How does a small protein grip an exposed, mostly oily helix? That is the problem posed by this target, a bacterial eCIS core domain-containing protein. Hydrophobic side chains offer surface to bury but little of the directionality of hydrogen bonds, so a partner has few chemical cues for settling in one orientation.

Target sequence: MNGVRIIERSWLARVARRNLRVKRVAMVLGGTIHLSGATREEFLQSDAWVAHELAHLEQFRRYGIVRFVMLYLLESARHGYHHNRFEVAARQAERVASSAKER

Starting design, an 88-residue minibinder: GDEERKRKTRKLKASIAEPVQERKDLAAEFGDEEARAAIAEFDRNVDTPLDDALAGKITYEELVVALLIATVKIFDFIMRKQAEKAAQ

Co-folded model of the target and the binder:
Amino acid sequence: MNGVRIIERSWLARVARRNLRVKRVAMVLGGTIHLSGATREEFLQSDAWVAHELAHLEQFRRYGIVRFVMLYLLESARHGYHHNRFEVAARQAERVASSAKER
Amino acid sequence: GDEERKRKTRKLKASIAEPVQERKDLAAEFGDEEARAAIAEFDRNVDTPLDDALAGKITYEELVVALLIATVKIFDFIMRKQAEKAAQ
Repeated sequence: MNGVRIIERSWLARVARRNLRVKRVAMVLGGTIHLSGATREEFLQSDAWVAHELAHLEQFRRYGIVRFVMLYLLESARHGYHHNRFEVAARQAERVASSAKER
Repeated sequence: GDEERKRKTRKLKASIAEPVQERKDLAAEFGDEEARAAIAEFDRNVDTPLDDALAGKITYEELVVALLIATVKIFDFIMRKQAEKAAQ
């Protein structure tokens, strides 16, 4: 987690948490992970959750913030959230992290 | 500085040209006057902040925010239209 900025009790994540009606949110914007409803420690204890958000950080780094948001929302409009290729990649990162831990 | 802002703005403009066009094409598939109006508004919401940033009227950070807002607005339009079409 070196060099990754994490913001607890982020107002941006709080808005997302309220709109999605969930208890906990982590969301990536640019190079920062925004948390609401979970502490830094709670987030860092979940290898799968951390791997998911790190995948999004890499996507932001690769494409830049504006281009990535445009591509992400285009994917959602075409294929829905669940089959959005960027979410598929993040879920794959979860699975790899979980498998490596067990080995 | 001024030259760095212009360089970053030109690079950003080039990097989003394709997804900007793809978004307009997706909205245009609805074929109605509402879609044409939404596309025209999206064009203004992209072109104006790009021009303003090149002219130094806004910062690069303000440009990024403006483009994200424009992106969300046309996405919201597309999702609403898709839901209406699915309900027919």

The site runs from target I65 to R78, with M70 near its middle and the charged R67 and R78 toward either end. The binder lays helices 1 and 3 against it. However plausible they seem, all structures and binding outcomes here are computed, not measured. Each design is made from, and compared with, the current lead, which at first is the starting design.

## Design 1: E18A, L67I, F75K

Binder E18, in helix 1, only grazes target R67. In helix 3, L67 rests on target V66, and F75 covers target L73, S76 and A77. Is predicted binding tighter or looser after E18A, L67I and F75K?

Far looser, with no reliable bound structure. Putting a charged lysine on a largely nonpolar patch is a plausible cause, but its effect cannot be separated from those of the other replacements.

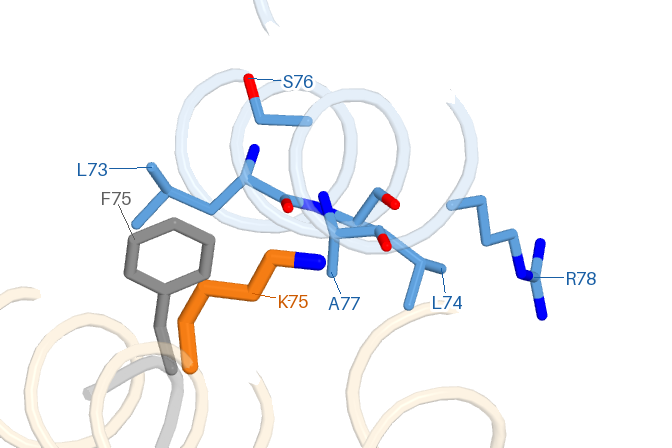
F75K overlaid on the starting pose, with the old side chain gray, the new one orange, and target L73, L74, S76, A77 and R78 blue. In every panel, a dashed line is a polar contact in that particular model; the discussion ignores those that don't recur across predictions.

## Design 2: S15T

Binder S15, in helix 1, hydrogen-bonds through its backbone to target R67. Is complex formation predicted to be favoured or disfavoured by S15T?

Strongly disfavoured, and the binder can no longer be placed with confidence. Threonine adds only a methyl group, but it branches right beside the backbone, where it may strain the helix or crowd the approach to the target.

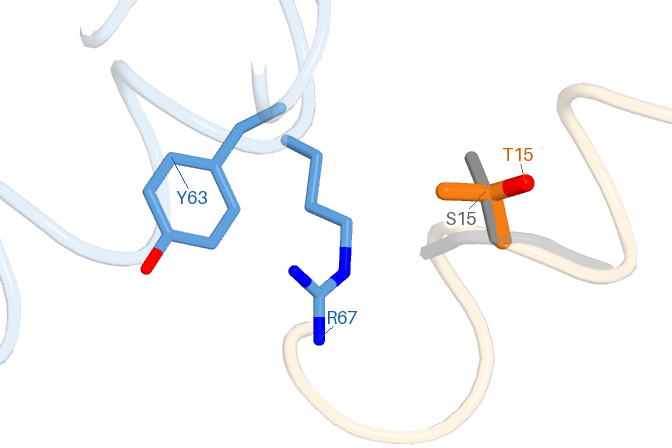
S15T overlaid on the starting pose, beside target Y63 and R67.

## Design 3: P19Q

Binder P19, in helix 1, sits against target M70. What would you expect P19Q to do to the strength of binding, if anything?

It is predicted to weaken binding greatly, leaving no convincing complex. Proline is usually unwelcome within a helix, yet here its compact nonpolar ring, or a bend it imposes, may fit the methionine in a way that flexible, polar glutamine cannot.

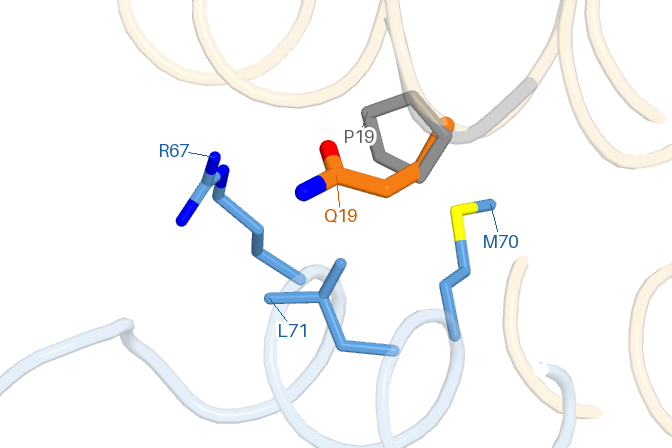
P19Q overlaid on the starting pose, near target R67, M70 and L71.

## Design 4: E22K, L68V, F75I

Binder E22, in helix 1, touches target L74. In helix 3, L68 nestles among target I65, V66 and V69, and F75 meets target L73, S76 and A77. Would you agree that E22K, L68V and F75I together make a better binder than the current lead?

No, predicted binding is far worse, and no dependable pose emerges. The smaller, beta-branched replacements may leave gaps along helix 3, and lysine may be repelled by nearby target R78. No one replacement can be singled out.

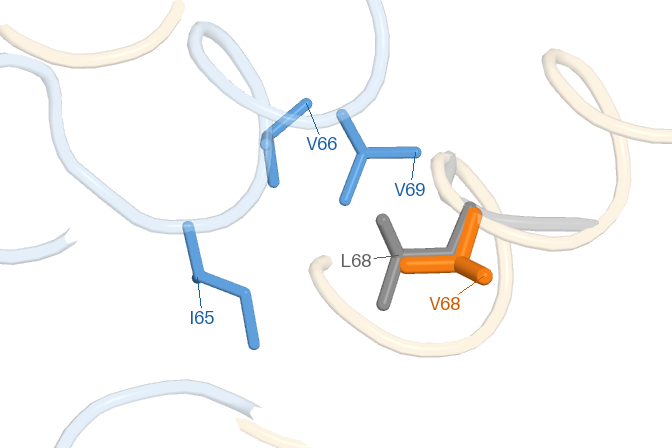
L68V overlaid on the starting pose, with target I65, V66 and V69.

## Design 5: V64T

Binder V64, in helix 3, leans on target V66. Is modelled binding tighter or looser after V64T?

Tighter, and this design becomes the current lead. T64 touches the same valine, so the contacts do not explain the gain. Threonine keeps valine's shape while adding a hydroxyl, which might suit a partly exposed position at the edge of the interface.

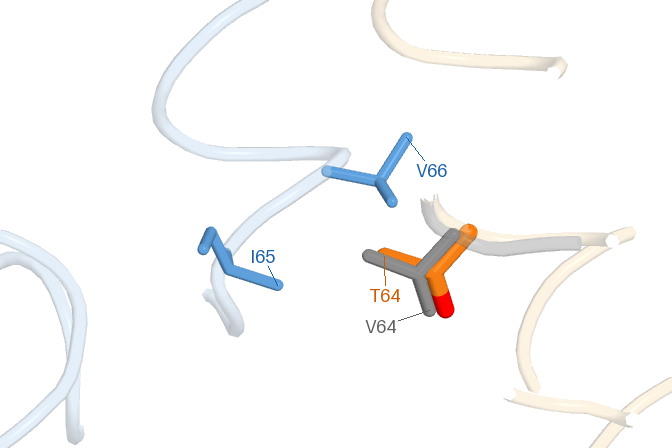
V64T beside target I65 and V66.

## Design 6: R23F

Binder R23, in helix 1, lies against target M70 and L74 and hydrogen-bonds to the backbone of M70. Does R23F favour or disfavour the computed complex?

It favours it, and R23F joins V64T in the current lead. F23 gives up the hydrogen bond but still contacts both residues, while binder E22 and L26 now reach target R78. A nonpolar ring probably matches the methionine and leucine better than a charged side chain does.

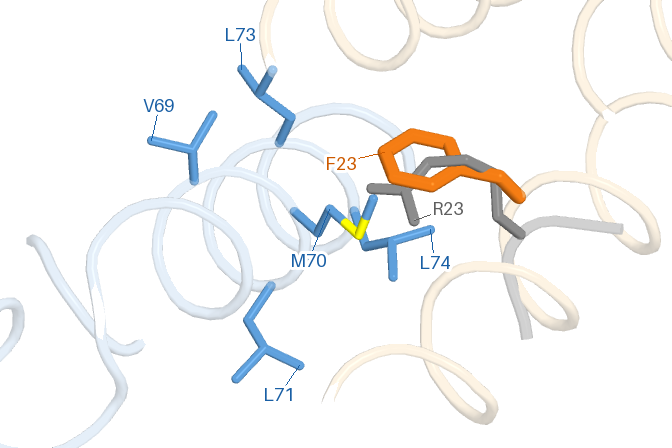
R23F with target V69, M70, L71, L73 and L74.

## Design 7: S15D

Binder S15 still makes its backbone hydrogen bond to target R67. What, if anything, should S15D do to binding strength?

Probably nothing: the prediction is about the same, and the current lead keeps serine. D15 retains the backbone bond but gains no salt bridge to the arginine. Since aspartate is tolerated and threonine is not, beta-branching looks a likelier problem here than size alone.

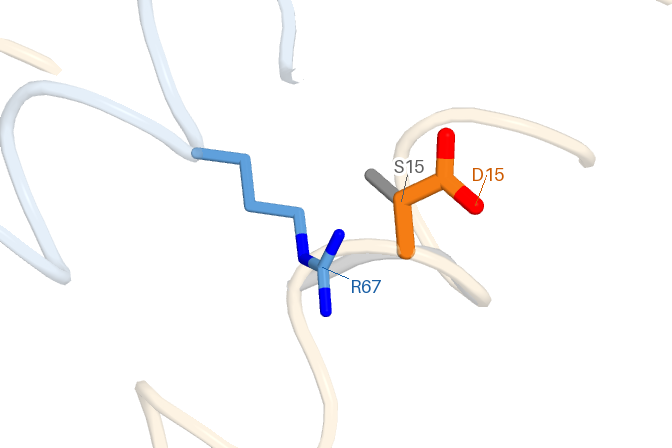
S15D beside target R67.

## Design 8: F75L

The ring of binder F75 spans target L73, S76 and A77. Is it fair to claim that the F75L design binds better than the current lead?

No, the two are predicted to be about equal, and F75 stays. L75 contacts only target L73, which suggests that covering this leucine matters more than reaching its neighbours, and that an aromatic ring is optional.

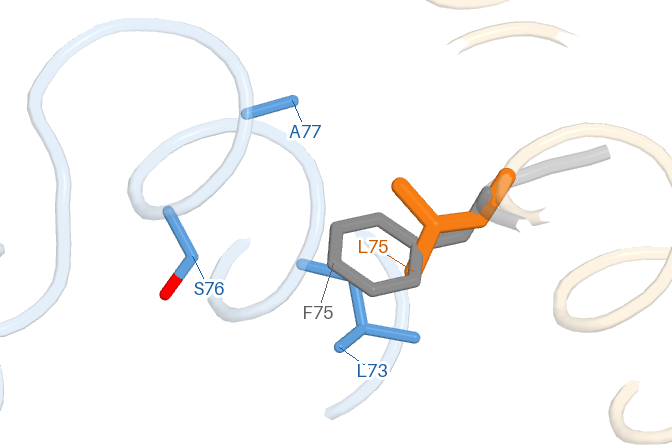
F75L with target L73, S76 and A77.

## Design 9: I16V

In the current lead, binder I16 in helix 1 presses against target R67 and M70. Tighter or looser predicted binding after I16V?

Neither, really, so I16 is retained. Valine keeps both contacts despite being one carbon smaller, implying that the extra carbon contributes little.

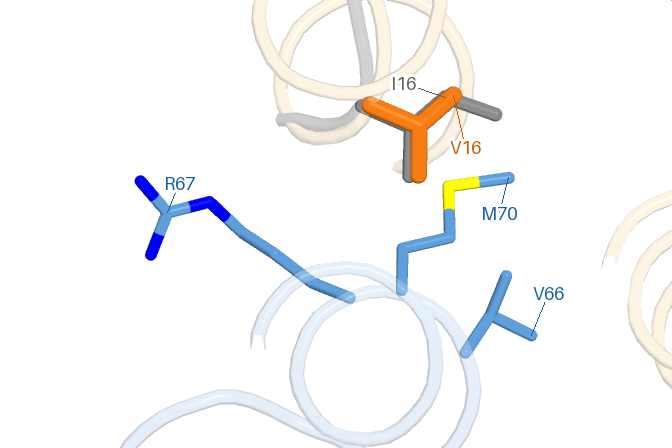
I16V near target V66, R67 and M70.

## Design 10: E22P, L68E, Q82R

Binder E22 touches target L74 and forms a salt bridge with target R78. Binder L68 covers target I65, V66 and V69, and Q82, late in helix 3, hydrogen-bonds to the backbone of target A77. Do E22P, L68E and Q82R favour or disfavour complex formation?

They are predicted to disfavour it, and none is kept. P22 still touches target L74 but loses the salt bridge, E68 merely brushes target L29, I65, V66 and V69, and R82 preserves the backbone bond. Elsewhere, binder L26 loses target R78, although binder I16 gains target V66 and binder E18 pairs with target R67. The lost salt bridge and a carboxylate facing nonpolar residues are both likely costs, though neither is tested alone.

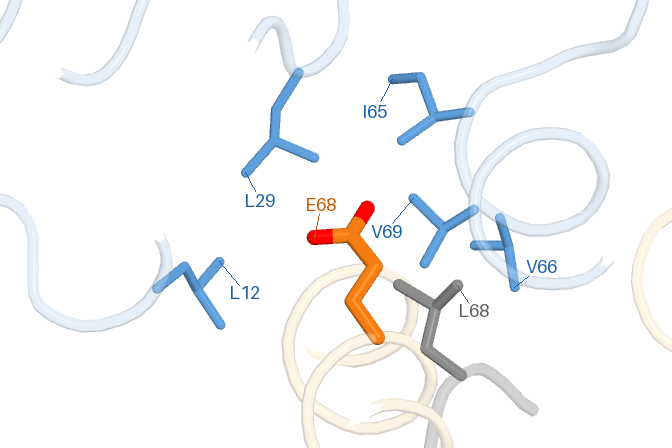
L68E among target L12, L29, I65, V66 and V69.

## Design 11: F23D

Binder F23 rests on target M70 and L74. How would you expect F23D to affect binding strength, if at all?

It is predicted to weaken binding severely, with no trustworthy bound arrangement, so F23 remains. Aspartate is probably too short to cover these hydrophobic residues, and its charge is costly to pull out of water. The original arginine, though also charged, has a long hydrocarbon stem to offer them.

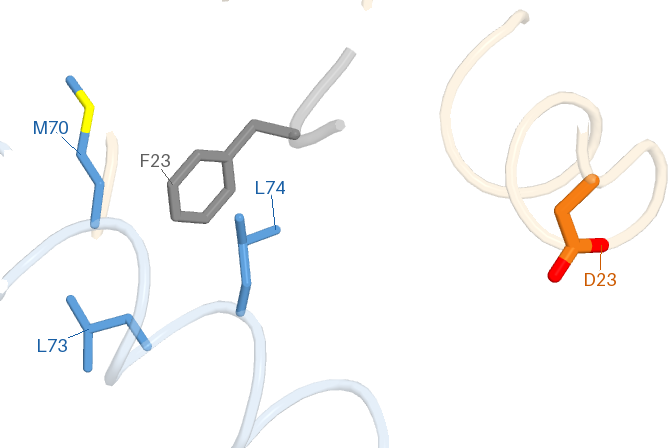
F23D overlaid on the current lead's pose, with target M70, L73 and L74.

## Design 12: F75W

Binder F75 lies across target L73, S76 and A77. Suppose F75W is said to improve on the current lead: do you agree or disagree?

Disagree, as computed binding is about equal, and phenylalanine stays. W75 sits against target L73 and hydrogen-bonds to its backbone, but loses target S76 and A77. As with leucine, a hydrophobic contact with L73 appears sufficient, and the added bond brings no net gain.

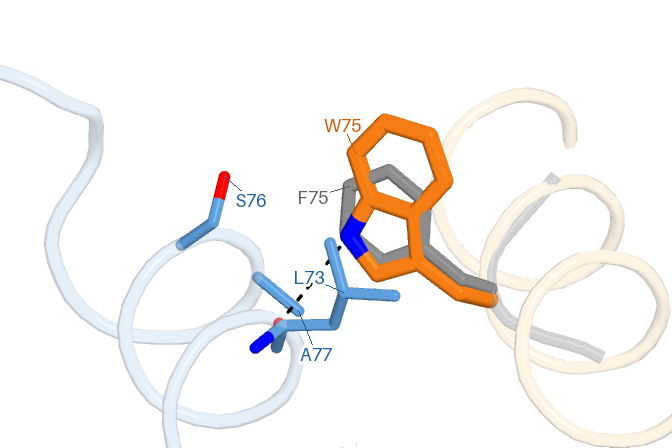
F75W with target L73, S76 and A77.

## Design 13: L12K, T64I, T71Y

Binder L12 in helix 1 and T64 in helix 3 both contact target V66, while T71 in helix 3 meets target M70. Is binding expected to tighten or loosen after L12K, T64I and T71Y?

It is expected to loosen greatly, and the current lead stands. K12 and I64 still touch target V66, Y71 contacts both V66 and M70, and binder I16 loses target R67. These modest shifts do not readily explain so large a drop. Bulky tyrosine may wedge the helices away from the target, or lysine may suit the valine poorly, but the effects are entangled.

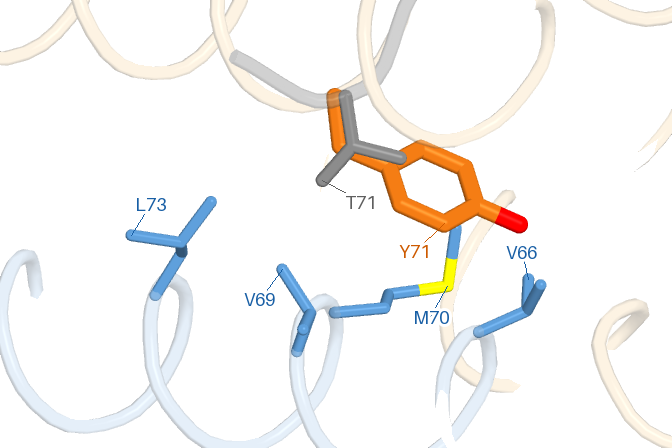
T71Y near target V66, V69, M70 and L73.

## Design 14: F23L, N45D, D76L

Binder F23 contacts target M70 and L74, whereas N45 in helix 2 and D76 in helix 3 make no lasting contact with the target. Is the modelled complex favoured or disfavoured by F23L, N45D and D76L?

Favoured, and all three pass into the current lead. L23 keeps both contacts, D45 and L76 still have no steady partner on the target, and binder L26 loses target R78. The contacts leave the improvement unexplained. Leucine may fit more comfortably at position 23, or the other replacements may steady the binder's own fold.

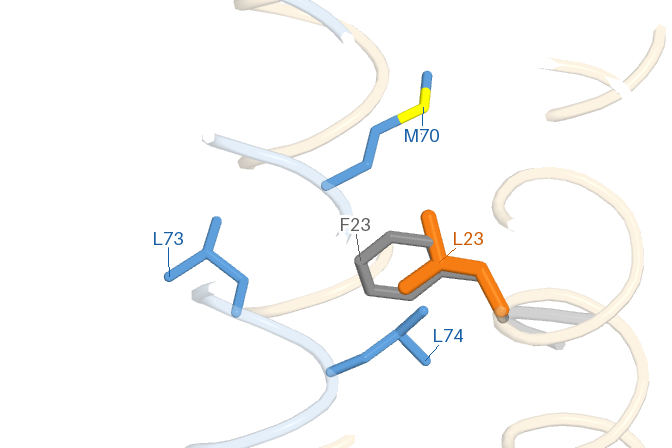
F23L with target M70, L73 and L74.

## Design 15: Q82K

Binder Q82 hydrogen-bonds to the backbone of target A77. What change in binding strength, if any, would you expect from Q82K?

Essentially none is predicted, and glutamine stays. K82 bonds to the same backbone, as arginine does in design 10, so several long hydrogen-bond donors seem able to serve here.

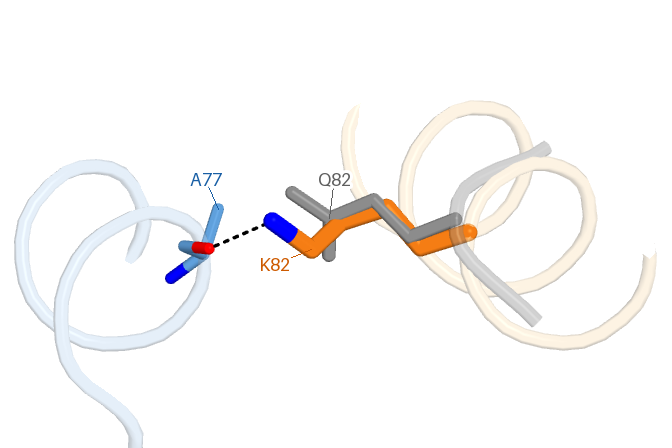
Q82K beside target A77.

## Design 16: M79I

Binder M79, in helix 3, lies against target A77. Would you accept the claim that M79I gives a better binder than the current lead?

No, predicted binding is about level, and M79 is kept. I79 touches the same alanine, whose small methyl group can apparently be covered by either nonpolar shape.

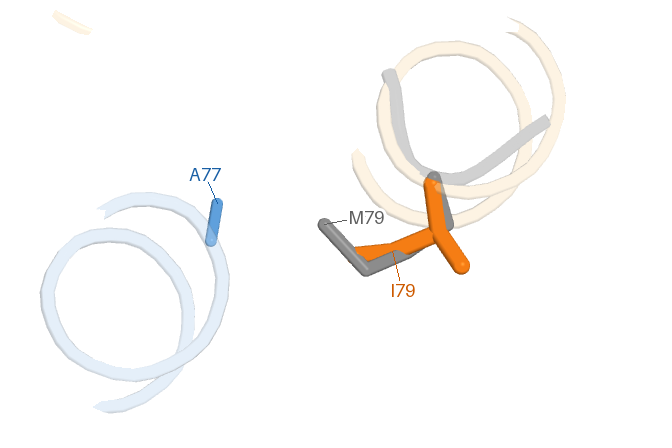
M79I beside target A77.

## The resulting binder

Design 14 is the best overall, carrying R23L, N45D, V64T and D76L relative to the start. It is predicted to bind far better than the starting design, and its interface is modelled with confidence.

Final sequence: GDEERKRKTRKLKASIAEPVQELKDLAAEFGDEEARAAIAEFDRDVDTPLDDALAGKITYEELTVALLIATVKIFLFIMRKQAEKAAQ

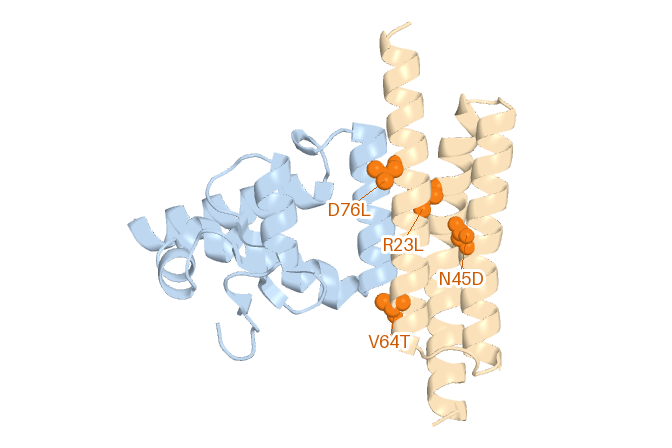
The whole final complex, with the target pale blue, the binder pale orange, and the side chains that differ from the start as orange spheres.

## What this target wants

The predictions favour a largely nonpolar cradle formed by binder helices 1 and 3. Binder L12, T64, L67 and L68 surround target V66, while binder I16, P19, V20, L23 and T71 enclose target M70. Position 23 does best with a hydrophobic side chain, leucine or phenylalanine, that also reaches target L74. Position 19 prefers proline to glutamine, position 64 prefers threonine to valine, and position 16 accepts isoleucine or valine. Farther along, phenylalanine, leucine or tryptophan at binder position 75 can cover target L73, and methionine or isoleucine at 79 can cover target A77.

Polar contacts border this core. Serine or aspartate at binder position 15 keeps the backbone bond to target R67, binder E22 pairs with target R78, and glutamine or lysine at 82 reaches the backbone of target A77.

The clearest predicted liabilities in the binder are threonine at 15, glutamine at 19 and aspartate at 23. Charges at 12, 68 or 75, smaller beta-branched residues at 68 or 75, tyrosine at 71 and the loss of E22 also merit caution, though each appears only alongside other replacements.